A phenylalanine sits on a helix of this target, a HIT domain-containing protein from an unclassified Aureimonas, offering an aromatic ring among charged neighbours. The binder was a nanobody of 118 residues. Every structure here was computed, and every statement about binding was inferred from those models without any measurement.

Target sequence: MQAASDHELDARLRADTFPVLDLPLSQLLLMNDRRWPWAILVPRRPGITELFDLDEADRHQLDAEACRVAQALKTLAGAEKMNIATLGNVVRQFHLHVVARSSGDANWPAPVWGFGSRQAYSPFEAEATVARLQESLS

Starting nanobody: QVQLVESGGGLVRPGGSLRLSCAASGSISSLMIMGWYRQAPGKQRELVARITGTGSTEYADSVKGRFTISRDNAKNAVYLQMNSLKPEDTAVYYCNAYNLLSGRQDYWGQGTQVTVSS

Computed backbone of the complex, before any changes:
């Protein structure tokens, strides 16, 4: 297992998200787009750009964390579906998206990527949302 | 579905006080932000105050120090205590409940008139 001290969050991810908490493996982030309940998991391992760069134990841990976050977010949002995916075409650091979806949400039924213009949280809204996620996952 | 019903509006002299109440049907999710907006004739609706399920508050600058929002989750209610009322506070006041995580749960009441006049 690689030491977490070499991990650094990609500048674009840092700029576009709010920190929520650290899980045993992953840093949990909230995407700054209030159109969808959208969390991001970033394994705290240096040099990881693909899912297969993680060793088997870390992949199992990531899967458990993704399921835990997805279940929590689905409940909190009252969502119909969870979309879990990784892309990486722009931000090369490996990160896993966990997005709650419901009929009639923005761009339904298509994926959230590339659609429209971001609707940022206000500082009040971001604080409230982060606190809720922290409370649910603590 | 959440239905919101405001009460407590009325006519009051400058410097007076009113307490608005908003009763919600069903359980109000602790994730919902509840609040009060107001709309004067010919103006856009504006935020007055809002409150999270855990009690964090936000106020418009024009009402800070005069208005207090509070929430009773057990009674599914939100309140606006309005003190030191001014003629410019005259408006229809709307209760709102908004679920930050859903985005689709944006509920409005029918409004209650507040008139501040001599």
């Amino acid at each position: 297992m690689q030491a977490a001290s070499d991990h650094e969050l990609d500048a674009r991810l840092r700029a576009d998200t709010f920190p929520v908490l650290d899980l045993p493996l992953s840093q949990l982030l909230l995407m700054n787009d209030r159109r969808w309940p959208w969390a991001i998991l970033v394994p705290r391992r240096p040099g990881i750009t693909e899912l297969f760069d993680l060793d088997e134990a870390d992949r199992h841990q990531l899967d458990a964390e993704a399921c835990r976050v997805a279940q929590a977010l689905k409940t909190l949002a009252g969502a119909e579906k969870m979309n879990i995916a990784t892309l990486g075409n722009v931000v090369r650091q490996f990160h896993l998206h966990v997005v709650a979806r419901s009929s009639g949400d923005a761009n339904w039924p298509a994926p959230v990527w590339g659609f429209g213009s971001r609707q940022a949280y206000s500082p009040f809204e971001a604080e409230a949302t982060v606190a809720r996620l922290q409370e649910s996952l603590s | 579905q959440v239905q919101l019903v405001e009460s407590g509006g009325g006519l009051v002299r400058p410097g007076g006080s009113l307490r608005l109440s908003c009763a919600a049907s069903g359980s109000i999710s602790s994730l919902m932000i509840m609040g009060w907006y107001r709309q004067a004739p010919g103006k856009q609706r504006e935020l007055v105050a809002r409150i999270t399920g855990t009690g964090s508050t936000e106020y418009a600058d024009s009402v800070k120090g005069r208005f207090t929002i509070s929430r009773d989750n057990a009674k599914n209610a939100v309140y606006l205590q309005m003190n030191s009322l001014k003629p410019e506070d005259t408006a229809v006041y709307y209760c709102n409940a908004y679920n930050l995580l859903s985005g689709r749960q944006d509920y409005w009441g029918q409004g209650t008139q507040v008139t501040v006049s001599s």

Numbering runs sequentially along each chain, without an antibody scheme. At the start, the binder's I33, R50, T52 and E58 surrounded that ring, the target's F124. Binder R50 also hydrogen-bonded to target S122 and formed a salt bridge with target E125. Each mutant was built on, and compared with, the best design so far, called the incumbent.

The first mutant carried I33H, in CDR1, where isoleucine had packed against the target's F124. Predicted affinity decreased sharply. No reliable binding mode emerged, suggesting that a polar imidazole was a poor substitute for a branched hydrocarbon beside the ring.

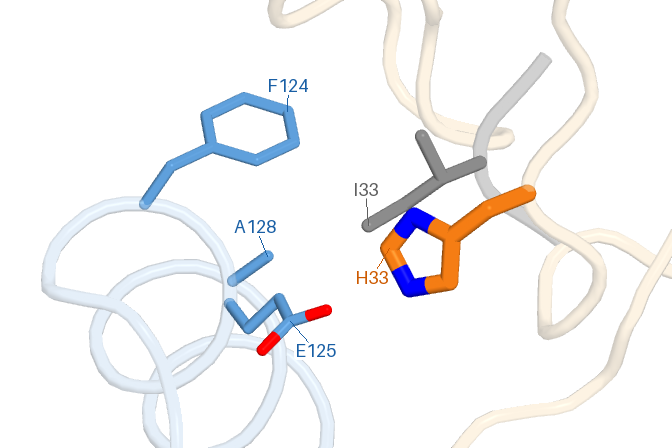
I33H near target F124, E125 and A128, with the old side chain gray, the new one orange and target residues blue. Here and below, any dashes link polar atoms that lie close in one sampled model; a bond that most other predictions lack is treated as absent in the text.

M32D changed a CDR1 methionine that had made no lasting contact with the target. Predicted affinity increased, and this mutant became the incumbent. The aspartate formed a salt bridge with target R132, and the pose shifted, bringing binder S29 against target R132 and E135. An idle side chain had gained a complementary charge, which probably helped.

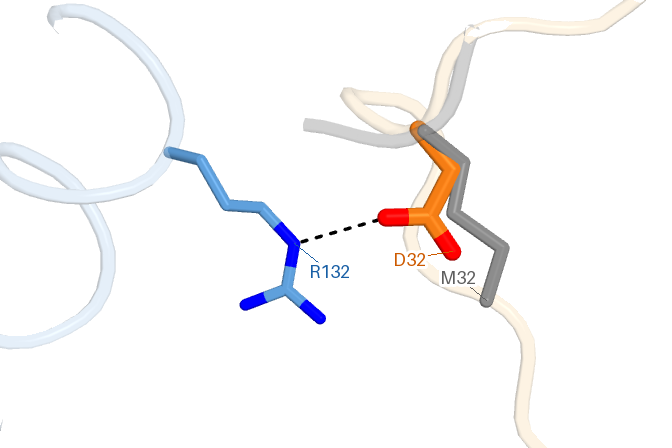
M32D and target R132, with the old binder laid onto the new pose.

Next came E58P in CDR2 and S102T in CDR3. The glutamate had rested on target F124, while the serine only grazed target L76 and A77. Predicted affinity was far lower, and the complex could not be modelled with confidence. Proline may have distorted the backbone beside the ring, though the edits were not tested separately.

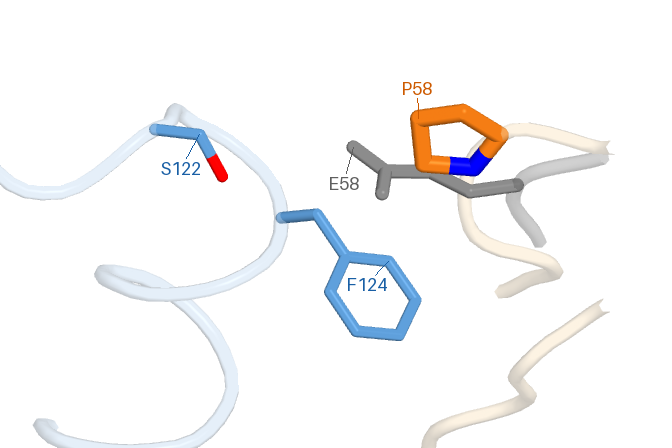
E58P laid onto the earlier pose, near target S122 and F124.

D32Q replaced the aspartate paired with target R132, and G103P a CDR3 glycine that brushed target A77. Predicted affinity was essentially unchanged, so the incumbent stayed. Glutamine barely reached R132 and proline made no steady contact, but binder S102 gained a hydrogen bond to the backbone of A77, perhaps offsetting the lost salt bridge.

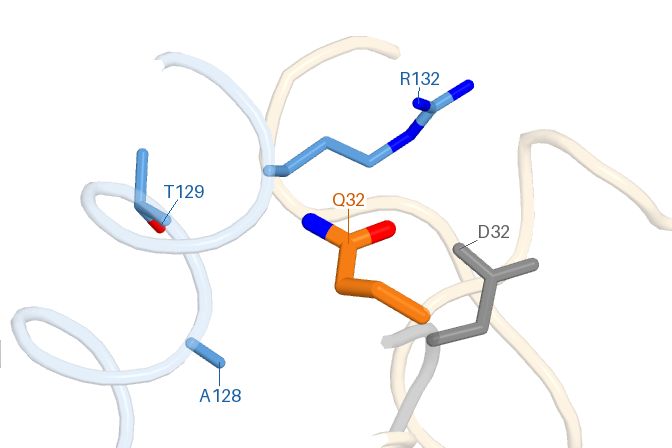
D32Q near target A128, T129 and R132.

Another mutant combined I51L, at a CDR2 residue scarcely touching target F124, with L101A, at a CDR3 leucine packed against target P37, L76 and T129. Predicted affinity decreased. Position 51 remained marginal, the alanine only skimmed target A77, and the pose moved. Losing the leucine's hydrophobic bulk was the likelier cause.

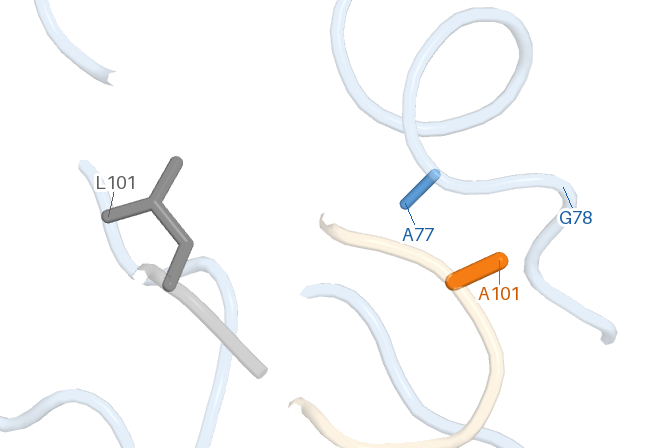
L101A near target A77 and G78, with the old binder laid onto the new pose.

L31M, I51P and S56L came together. In CDR1, L31 had lain against target A131, R132 and E135. In CDR2, I51 grazed target F124, while S56 packed on it and hydrogen-bonded to target E127. Predicted affinity fell steeply, with no dependable pose. A backbone strained by proline or the loss of the serine's hydroxyl could have been responsible.

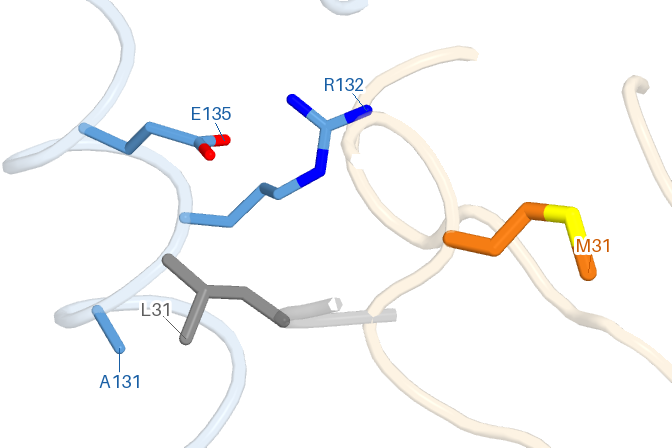
L31M laid onto the earlier pose, near target A131, R132 and E135.

R50K altered the CDR2 arginine that engaged target F124 and E125, and N99D a CDR3 asparagine resting on target R132. This mutant's predicted affinity was lower. Lysine kept the ring contact but lost the salt bridge to E125, while aspartate formed one with R132. The trade suggested that arginine's reach and broad guanidinium group mattered beyond charge alone.

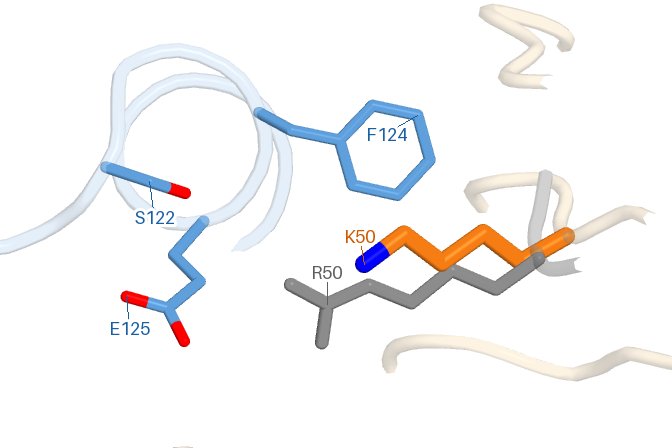
R50K near target S122, F124 and E125.

I51Y, E58L and L101Y replaced, respectively, a residue at the fringe of target F124, one packed against it, and the leucine on target P37, L76 and T129. A large decrease in predicted affinity followed, and the binder found no convincing placement. The tyrosines may have been too bulky, but no single edit could be blamed.

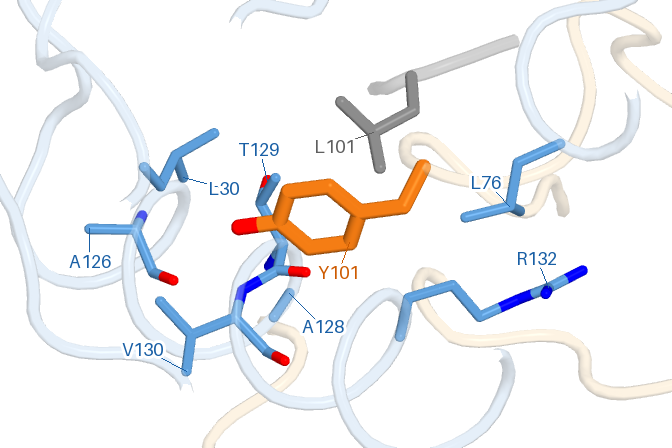
L101Y laid onto the earlier pose, near target L30, L76, A126, A128, T129, V130 and R132.

T54R changed a CDR2 threonine hydrogen-bonded to target E127, and S102N the serine at the edge of target L76 and A77. Predicted affinity was higher, and both edits passed into the new incumbent. Arginine packed on target A131 and asparagine on A77, while binder L100 gained target A128 and T129. The longer side chains plausibly improved the fit, although binder S29 and L31 let go of target R132.

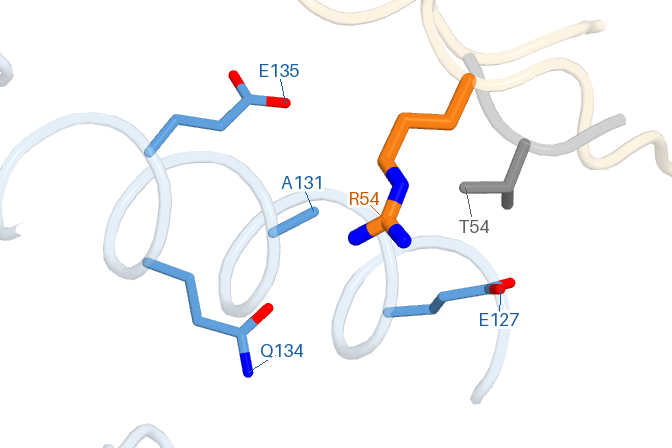
T54R near target E127, A131, Q134 and E135.

The next mutant carried R50I, R54Y and N102Y. The old residues had contacted target F124 and E125, target A131, and target A77, respectively. Predicted affinity dropped a long way, leaving no trustworthy model of the complex. Removing both arginines opposite a helix rich in glutamate was one plausible cause, and crowding by tyrosine another.

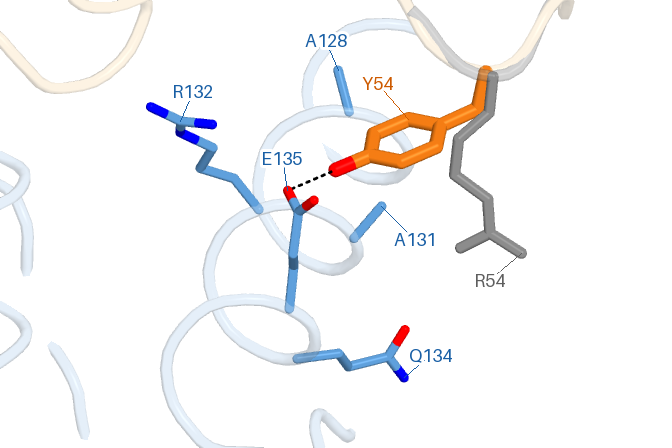
R54Y near target A128, A131, R132, Q134 and E135.

Y98R replaced a CDR3 tyrosine that only just reached target E125. Predicted affinity held level, and the edit was not kept. The arginine formed a salt bridge with E125, but binder L101 left target A77, and binder R104 came close to the like charge of target R34. These changes may have cancelled out.

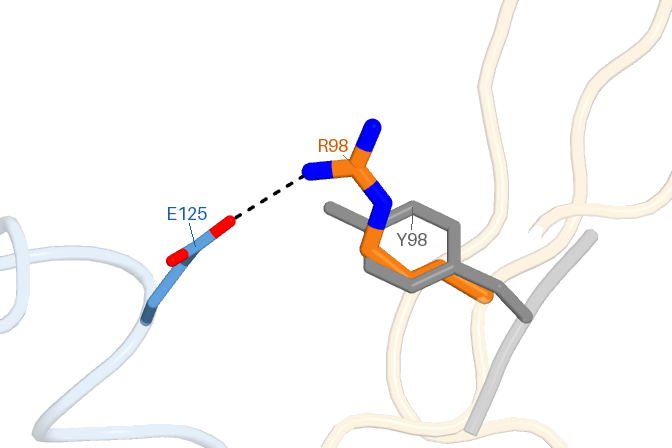
Y98R beside target E125.

N99T edited an asparagine that by then only brushed target L76. Predicted affinity decreased. Threonine made no persistent contact and binder L101 lost target A77, although binder Y98 and R104 gained polar contacts with target E125. These contacts did not clearly explain the result.

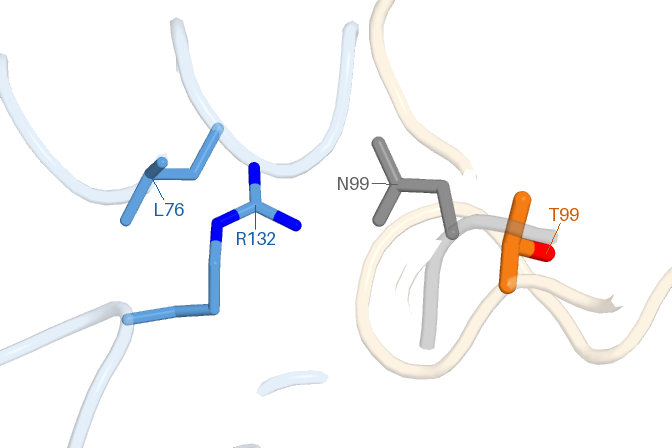
N99T near target L76 and R132.

D32P and R54N replaced the aspartate paired with target R132 and the arginine lying on target A131. Predicted affinity was much lower. Both new residues barely met those partners, and binder L100 came away from target A128 and T129. Weakening both holds on the helix at once probably loosened the interface.

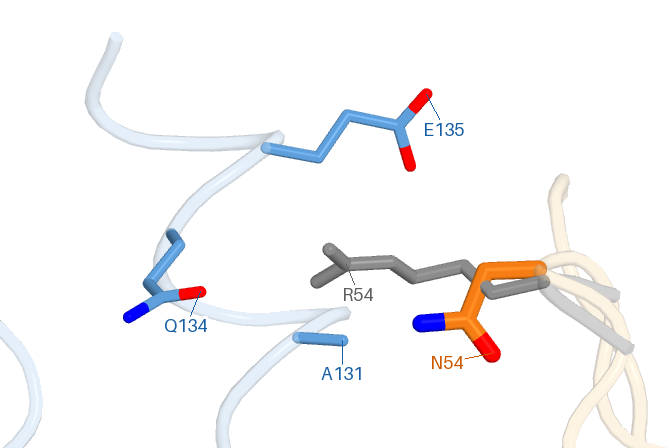
R54N near target A131, Q134 and E135.

T52I, E58F and N102S changed a CDR2 threonine on target F124 and A128, the glutamate on F124, and the asparagine on target A77. Predicted affinity decreased greatly, and the binder's position became uncertain. Since serine had served at 102 in earlier incumbents, crowding around the ring seemed the likelier explanation.

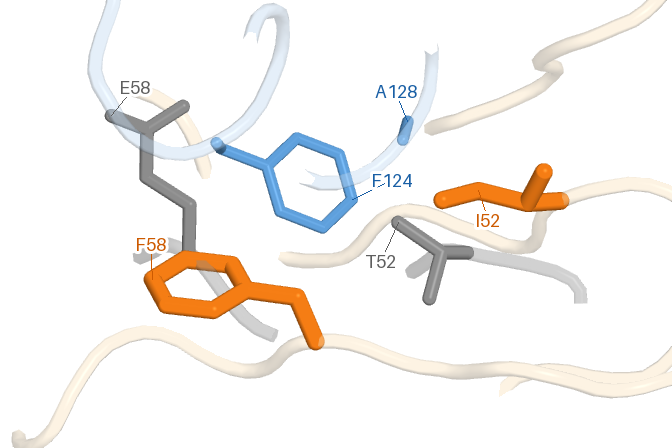
T52I and E58F near target F124 and A128.

S30R in CDR1 was combined with L100P and Q105L in CDR3. The serine had grazed target R132, the leucine had packed on target E125, A128 and T129, and the glutamine had had no steady partner. Predicted affinity increased, making this the incumbent. Arginine reached target G78, proline kept only E125, and L105 stayed clear of the target. Binder Y98 now hydrogen-bonded to E125, and binder N102 to the backbone of target A77. Proline may have stiffened CDR3 in a useful shape, but its share could not be isolated.

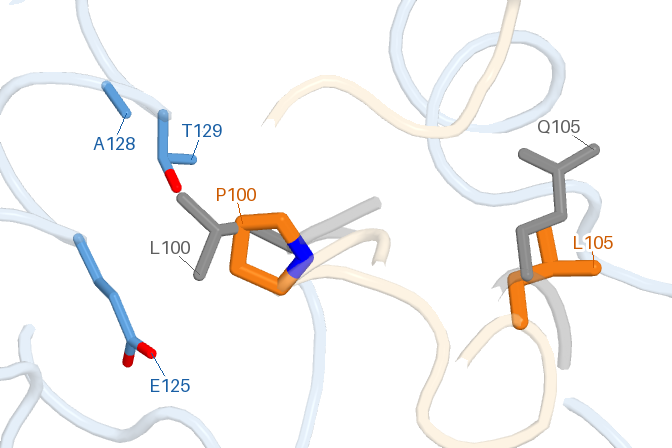
L100P and Q105L, with target E125, A128 and T129.

L31F changed a leucine that no longer held any steady contact, and Y98R the tyrosine now packed against and bonded to target E125. Predicted affinity was lower. Phenylalanine settled on target R132 and E135, but arginine hardly touched E125. Y98R had been neutral earlier, so it may have become costly once the tyrosine had a contact to lose.

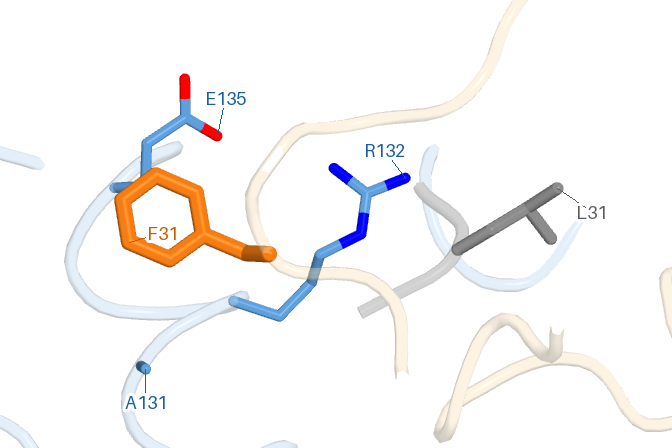
L31F near target A131, R132 and E135, with the old binder laid onto the new pose.

The same L31F and Y98R edits were also tried with G53S, at a CDR2 glycine that, like L31, lacked a stable partner. Predicted affinity again decreased relative to the incumbent. Neither F31 nor S53 engaged the target, and R98 only brushed target E125, consistent with a cost for losing the tyrosine.

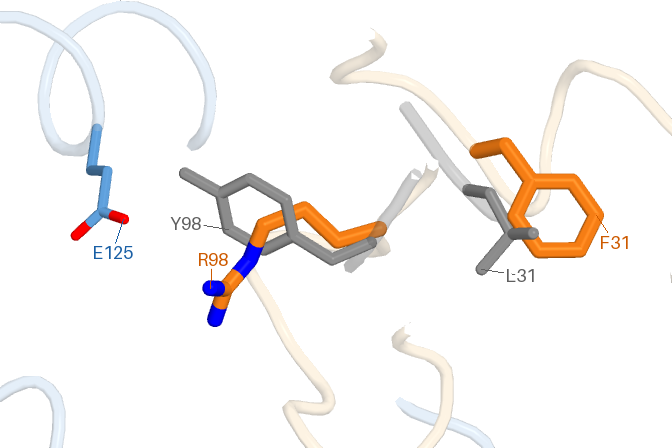
Y98R and L31F, with target E125.

The best design overall therefore carried S30R, M32D, T54R, L100P, S102N and Q105L. Its predicted affinity was far higher than that of the starting nanobody, and its interface was modelled with confidence.

Final nanobody: QVQLVESGGGLVRPGGSLRLSCAASGSISRLDIMGWYRQAPGKQRELVARITGRGSTEYADSVKGRFTISRDNAKNAVYLQMNSLKPEDTAVYYCNAYNPLNGRLDYWGQGTQVTVSS

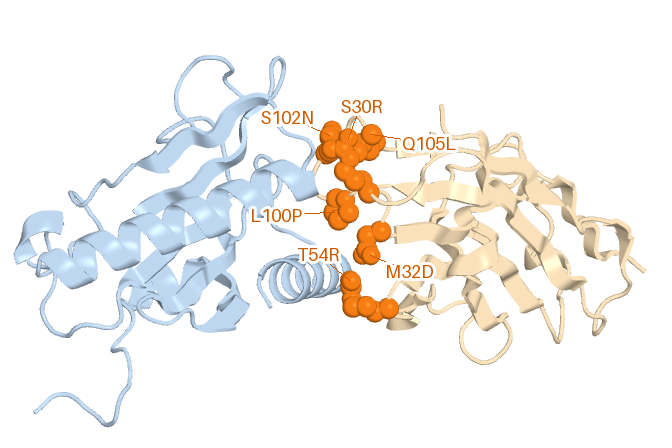
The whole final complex, with the target pale blue, the binder pale orange and side chains that differ from the start as orange spheres.

The predictions favored a close fit around target F124, supplied by a branched hydrophobic residue at binder position 33 together with R50, T52 and E58. Along that helix they favored complementary charges, with binder R50 opposite target E125, D32 opposite target R132, and R54 opposite target E135, a salt bridge seen in the final model. In CDR3 they favored tyrosine at 98 and proline at 100 against target E125, leucine at 101 against target P37, A77 and T129, and asparagines at 99 and 102 bonding to the backbone of target L76 and A77.

The models argued against histidine at binder position 33 and threonine at 99. Less firmly, because these edits came in combinations, they disfavored replacing R50 or L101 and placing proline or bulkier hydrophobic residues in CDR2 near the ring. An added salt bridge did not by itself ensure higher predicted affinity.